Designing a minibinder against an Aspergillus MADS-box domain-containing protein

A tryptophan in a loop, flanked by an aspartate and a valine, is the landmark of this site on a MADS-box domain-containing protein from Aspergillus. Nearby runs a valine-rich strand whose backbone is available for pairing. Nothing described here was made or assayed, and both the structures and the effects on binding are predictions.

The target sequence is MPPQSQRSLSWREKRKSRGPTFDAKKKTKADRERFRRGRAGSFKRLNDLYLDGVDTGRERRVYVVVSSKTKGPHGSVRYSTYNSHPNDDWVPLHDEVLEHWPKTDQWTPESFGNDKEQSANKSQHTRSSKRNRSPGRLFTVSKPPLLNLPQTPTLT

The starting binder, 73 residues long, is GAYAYVHRDGDNWLFVFIIDSEDPERERELMAVVREFFLDLLKSKDDEDDERAVERFMRKMYERFGFPFEEER

The predicted pose of the binder on its target:
Amino acid sequence: MPPQSQRSLSWREKRKSRGPTFDAKKKTKADRERFRRGRAGSFKRLNDLYLDGVDTGRERRVYVVVSSKTKGPHGSVRYSTYNSHPNDDWVPLHDEVLEHWPKTDQWTPESFGNDKEQSANKSQHTRSSKRNRSPGRLFTVSKPPLLNLPQTPTLT
Amino acid sequence: GAYAYVHRDGDNWLFVFIIDSEDPERERELMAVVREFFLDLLKSKDDEDDERAVERFMRKMYERFGFPFEEER
Repeated sequence: MPPQSQRSLSWREKRKSRGPTFDAKKKTKADRERFRRGRAGSFKRLNDLYLDGVDTGRERRVYVVVSSKTKGPHGSVRYSTYNSHPNDDWVPLHDEVLEHWPKTDQWTPESFGNDKEQSANKSQHTRSSKRNRSPGRLFTVSKPPLLNLPQTPTLT
Repeated sequence: GAYAYVHRDGDNWLFVFIIDSEDPERERELMAVVREFFLDLLKSKDDEDDERAVERFMRKMYERFGFPFEEER
């Protein structure tokens, strides 16, 4: 007897299983919350990719930007971004974005490095050794966290 | 090279751009295209403007740099 067939629905299957009477406001809220959580995880993963590039490629300069744009109910825009080089003029500067979208925040490598004081104990010692103590961990940054989508995977 | 990822989920957009180039001239050109995209995005008024900005960006990346969205290995 396989009585467990109804149990392990994935979040995508649960989304698809919603009936025609499912509350549209609940759908919108659930979709927004899932996106927000995925965005936060993406910022962290891409900061790790940036740091790996720094650690492994002396001749390379790895630039990473991750941006999320969300439209609110009155046409307001919430903009969240991770920028590996916030002081470089390669994308619009944070102050410039704030002039267009006041609900903007920016994350940088510093946002992740000092949050827990852990950098004082574990990761910073590679620099304080000052000599070639570690020969370097070789891991080439070559994969983003997600596959590319077709350009504009629109609702068509 | 470079990586570009664009995702839309309802009223949310996610953009991911990674530039990893050893050629300073190509790096500068890639950054210019990325910068232009974000400037277009700042000027966007609605979802159609957002879609057009993304389309222009992707076309430029393909045409100018031979940029594939590489099947990430």

The binder's second strand initially pairs with the target strand from Y63 to K69, while its first helix lies against the target stretch from D89 to W101, which includes the tryptophan, W90. Each design is made from the current lead and compared with it, beginning with this binder. Replacements are carried forward only when a design takes the lead.

A4->N + D46->E comes out behind in the prediction. Binder A4, in the first strand, only grazes target N148, and loop residue D46 only grazes target K71. Neither new side chain holds a steady contact, and the binder shifts. Such faint contacts do little to explain the loss.

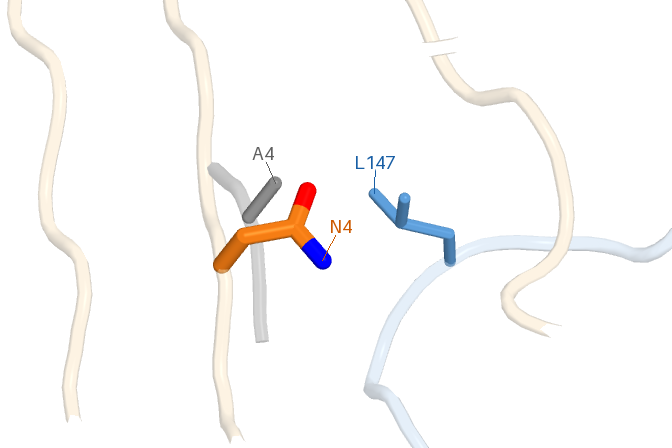
Binder A4->N near target L147, with the old side chain gray, the new one orange and the target blue. Each close-up shows one of several predicted models, with close polar atoms joined by dashes; the text counts only contacts that most of the models share.

With I18->V + L41->P, the modelled interaction gets much weaker. Binder I18, in the second strand, rests against target V64, while L41, in the first helix, brushes target K69 and W101. The altered binder cannot be placed reliably. Proline lacks the backbone NH that a helix needs for hydrogen bonding, so helix damage is a plausible cause, though the pair does not isolate it.

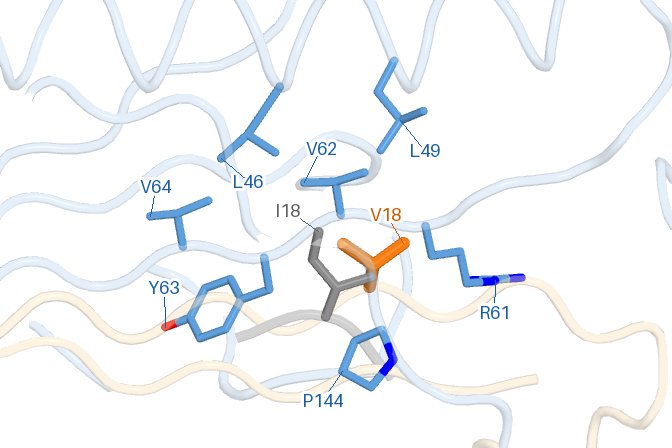
Binder I18->V among target L46, L49 and V64.

L42->I + E72->N leaves the prediction about level. In the first helix, isoleucine meets the same target residues as leucine (P92, V97, H100 and W101), suggesting that this patch accepts either hydrophobic shape. Binder loop residue 72 gives up its salt bridge to target K143, with no evident net cost.

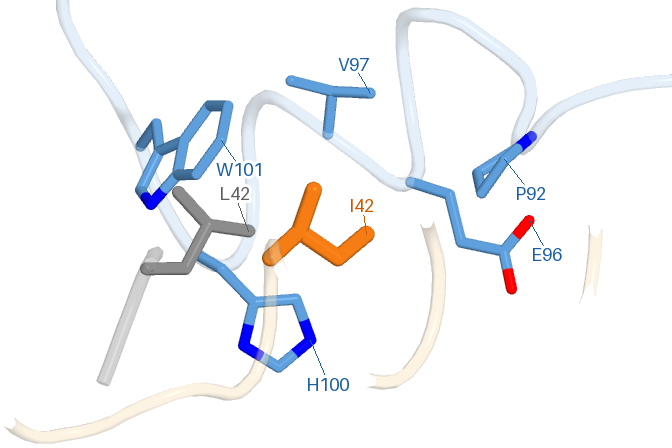
Binder L42->I beside target P92, V97, H100 and W101.

F15->Q + F69->I weakens the modelled interaction. Binder F15, in the second strand, lies against target S67 and pairs with its backbone, whereas Q15 pairs with target V65. Binder loop position 69 has no lasting contact in either form. The aromatic ring may help keep the strands in register, meaning aligned with the same partners.

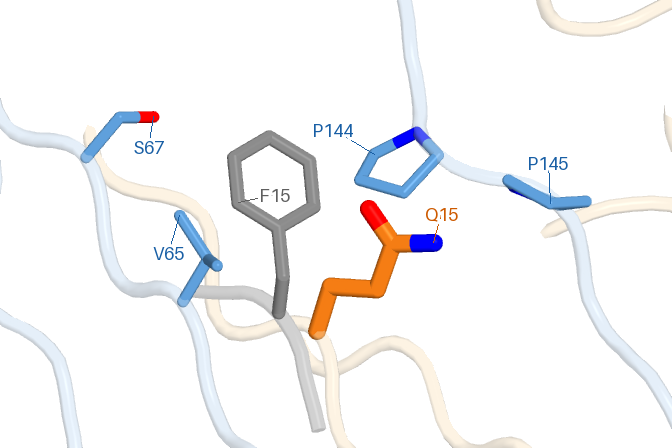
Binder F15->Q with target V65 and S67.

D9->I + R35->N falls far behind in the prediction. Binder D9, in the first strand, has only a glancing contact with target F35, but R35, in the first helix, forms a salt bridge with target D89 and hydrogen bonds to its backbone. No dependable complex emerges afterwards. Asparagine has neither the reach nor the charge of arginine, making it the likelier cause.

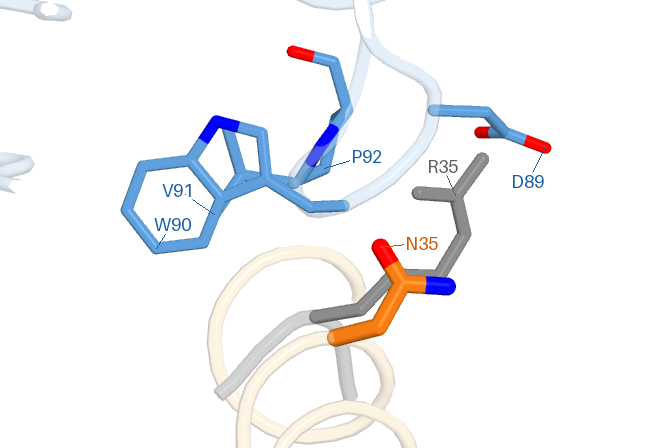
Binder R35->N facing target D89, W90, V91 and P92.

For R73->N, the modelled interaction gets weaker. The binder's terminal residue has no steady partner on the target before or after. A positive charge disappears and the binder shifts, but the contacts do not explain the result.

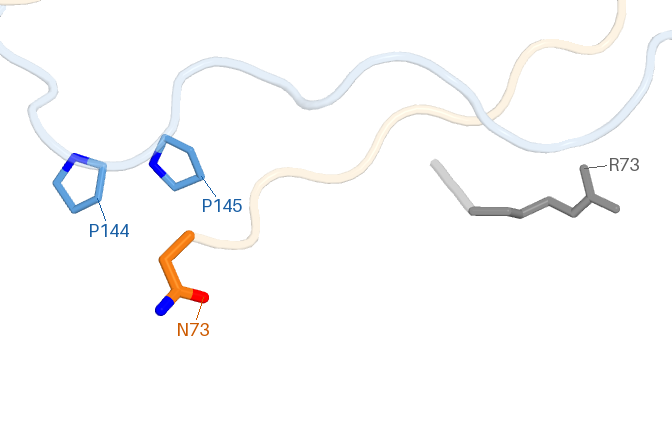
Binder R73->N near target P144 and P145, with the old binder overlaid on the new pose.

E27->A comes out ahead in the prediction and becomes the current lead. The glutamate, in the first helix, just skims target R61 and Y63, and alanine makes no steady contact. As the binder resettles, its D20 gains a salt bridge to target R61 and its I19 loses contact with target W90. The benefit seems indirect, perhaps because removing the glutamate frees R61 for a better-placed partner.

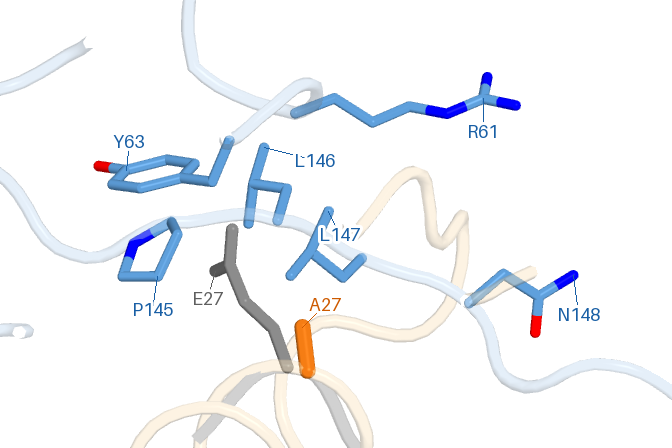
Binder E27->A near target R61 and Y63.

I19->V + M31->V makes the modelled interaction far weaker. The binder adopts a different pose, in which its strand residue 19 pairs with the backbone of target R61 instead of Y63. In the first helix, M31 touches target Y63 and W90, while V31 reaches only W90. The shorter side chains may underfill this aromatic patch, though their effects cannot be separated.

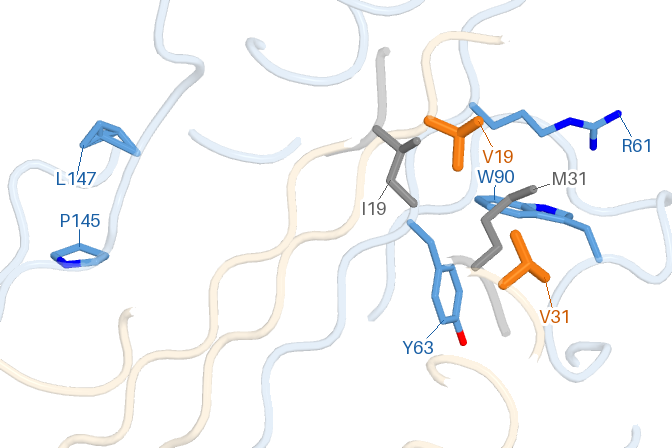
Binder I19->V + M31->V with target R61, Y63 and W90.

D50->Q trails the current lead in the prediction. The aspartate, in the binder's second helix, forms a salt bridge with target K69. Neutral glutamine keeps no steady contact and the binder sits differently, which suggests that the charge pair helps position it.

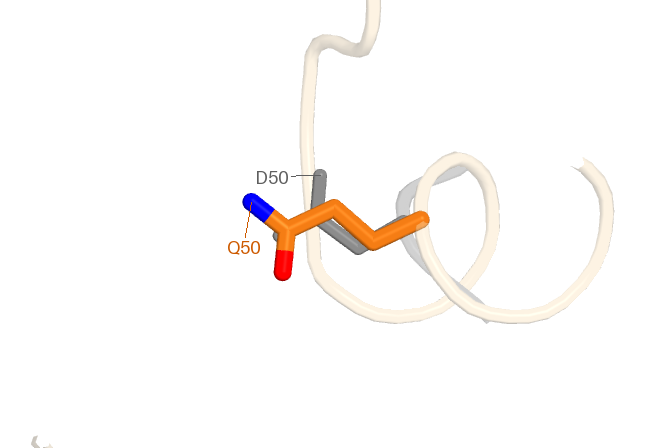
Binder D50->Q, with the old binder overlaid on the new pose.

N12->D + L39->I lands far behind in the prediction. Binder N12, at the start of the second strand, touches target F35 and hydrogen bonds to T70, whereas D12 lies against target S68. In the first helix, L39 rests on target P92, but I39 only grazes P92 and E96. The strand pairing also slips, with binder W13 moving from target K69 to S67 and binder F15 from target S67 to V65. Either replacement could be behind this slip, which probably contributes to the loss.

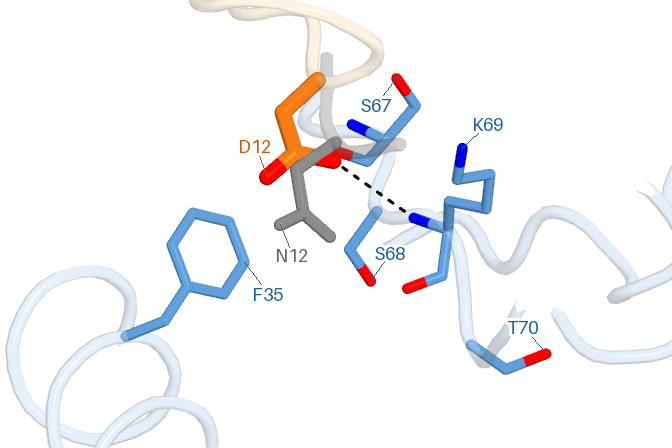
Binder N12->D beside target F35, S68 and T70.

With I18->V + F38->H, the modelled interaction gets stronger, and both replacements join A27 in the current lead. Binder V18 keeps the isoleucine's contacts with target L49 and V64. In the first helix, F38 lies against target V65, S67, V91 and P92. Histidine stays against V91 and P92 and hydrogen bonds to S67, so a polar ring may suit this meeting of a hydroxyl and a hydrophobic surface. Binder D11, L14 and V16 also gain contacts with target K71, S68 and L46, respectively. The credit belongs to the pair.

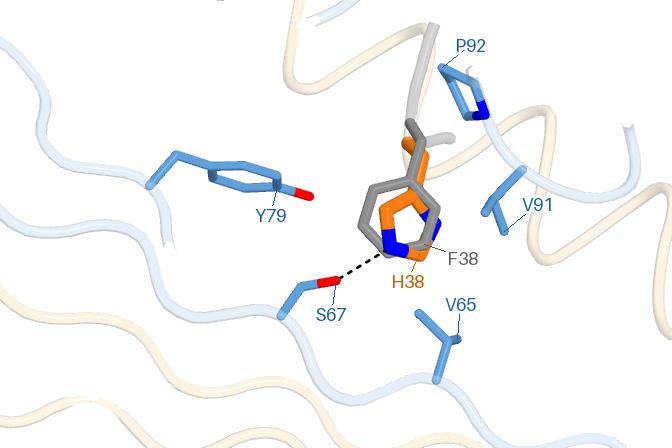
Binder F38->H among target V65, S67, V91 and P92.

H38->L + E72->L comes out behind in the prediction. Binder L38 touches target Y63, V91 and P92, but its side chain cannot hydrogen bond to S67. Loop residue L72 brushes target K143, where the glutamate now has no steady contact. The strand pairing changes too, as binder D11 displaces W13 opposite target K69. Losing the histidine is the likelier cause, since position 72 does so little at the interface.

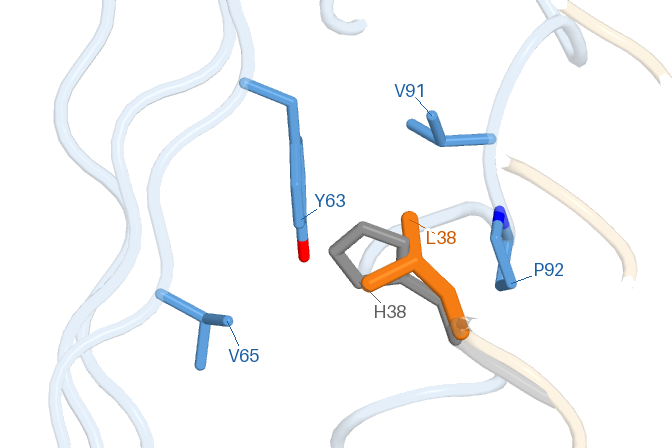
Binder H38->L with target Y63, V65, V91 and P92, the old binder overlaid on the new pose.

After P68->D + E72->V, the modelled interaction is essentially unchanged. Neither binder loop position engages the target steadily, before or after, which fits the outcome. The pose shifts and binder H38 picks up target V65 without a clear benefit.

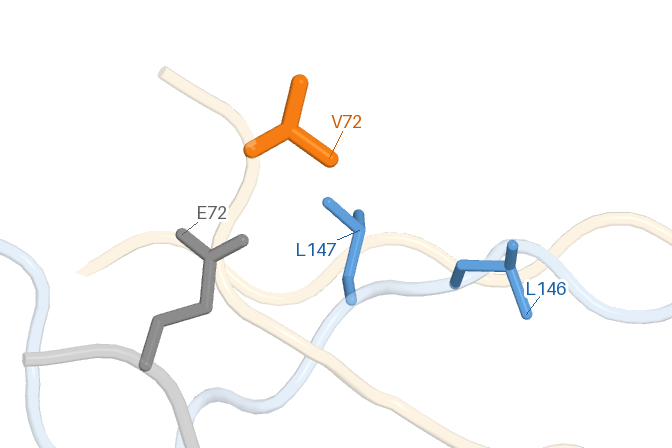
Binder E72->V near target L146 and L147, with the old binder overlaid on the new pose.

R35->F + L39->W drops far behind in the prediction. In the current lead, binder R35 forms a salt bridge with target D89, hydrogen bonds to the backbone of D89 and V91, and leans on W90. One helical turn away, binder L39 covers target P92. The variant has no reliable placement. Phenylalanine cannot supply those polar bonds and tryptophan may crowd the loop. Both designs that remove R35 fare this way, pointing to the arginine without isolating it.

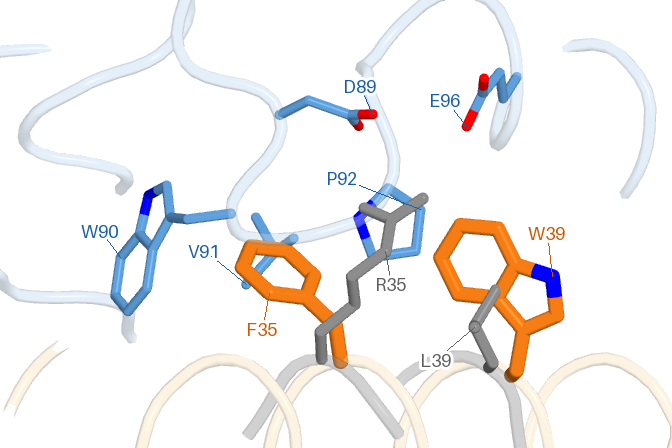
Binder R35->F + L39->W by target D89, W90, V91 and P92, with the variant overlaid on the earlier design's pose.

K43->T + E70->G roughly ties with the current lead in the prediction. Binder positions 43, in the first helix, and 70, in a loop, lack steady target partners in either form. Binder L14 loses contact with target S68 as the pose shifts, apparently at little cost.

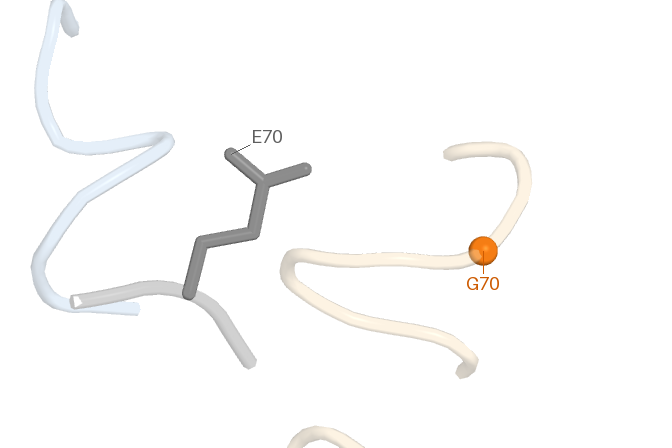
Binder E70->G, with the old binder overlaid on the new pose.

Y5->R + V16->E strengthens the modelled interaction, and this design becomes the current lead. In the second strand, E16 keeps the valine's contacts with target L46 and V66 and adds a hydrogen bond to target S42. Glutamate's methylene groups can lie along a hydrophobic surface while its tip reaches a hydroxyl, which may explain the gain. In the first strand, R5 grazes target T140 where Y5 has no steady contact, and it may contribute too. Other contacts rearrange: binder L14 gains target R39, binder V18 trades target L49 for L46, and target V91 lies against binder R35 instead of H38.

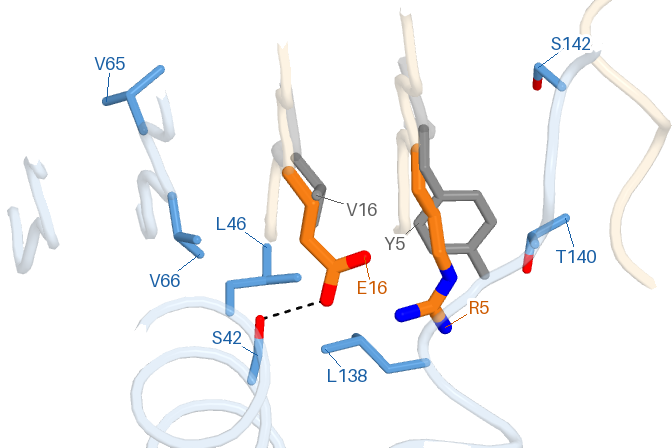
Binder Y5->R + V16->E with target S42, L46, V66 and T140.

With Y3->F + E22->D, the design comes out far behind in the prediction. Binder F3, in the first strand, gains a contact with target V141 that tyrosine lacks. Binder loop residue E22 lies against target R61 and forms a salt bridge with it, while D22 holds no steady contact. Aspartate has the same charge but is one methylene shorter, so lost reach is a reasonable, unisolated explanation.

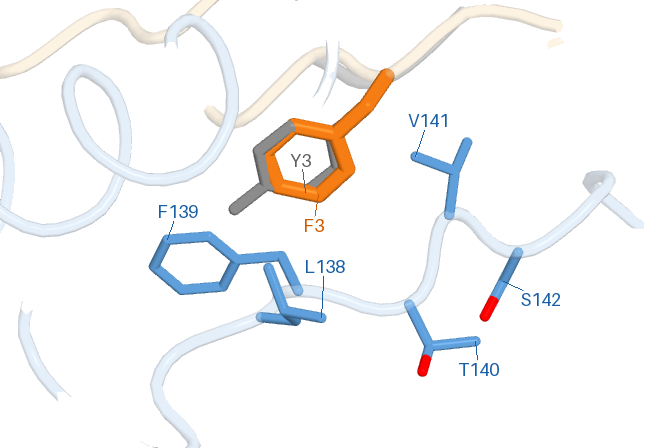
Binder Y3->F near target F139, T140 and V141.

The best design overall carries Y5->R + V16->E + I18->V + E27->A + F38->H. It comes out far ahead of the starting binder in the prediction, with a confidently modelled interface.

Its sequence is GAYARVHRDGDNWLFEFVIDSEDPERARELMAVVREFHLDLLKSKDDEDDERAVERFMRKMYERFGFPFEEER

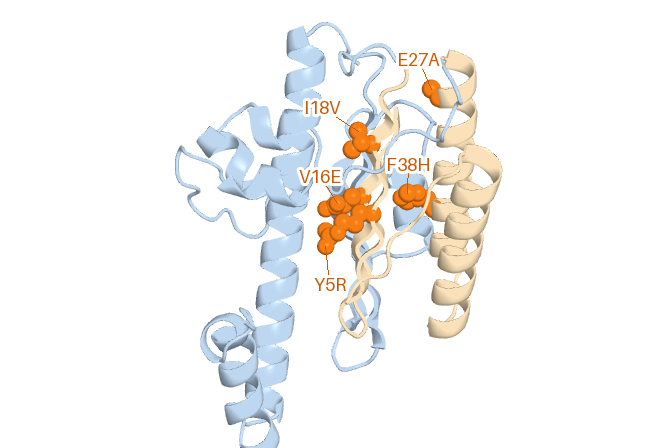
The whole final complex, with the target pale blue, the binder pale orange and the side chains that differ from the start as orange spheres.

The predictions favor a binder strand held in register, with W13, F15, F17 and I19 pairing with target K69, S67, V65 and Y63. Along that strand they favor asparagine at 12, an aromatic ring at 15, a branched hydrophobic residue at 18, and a glutamate at 16 that reaches target S42. On the first helix they favor small alanine at 27, methionine at 31 against target Y63 and W90, arginine at 35 for target D89 and the neighboring backbone, histidine at 38 for target S67, leucine at 39 on target P92, and leucine or isoleucine at 42. Acidic binder residues complete the interface: D20 meets target R58 and R61, E22 meets target R61, D47 meets target K71 and D50 meets target K69.

Many of these preferences are inferred from paired replacements. With that caution, the predictions argue against proline in the contacting helix, removing the arginine at 35, shortening or neutralizing the acids that form these salt bridges, and trimming the side chains that face target Y63 and W90.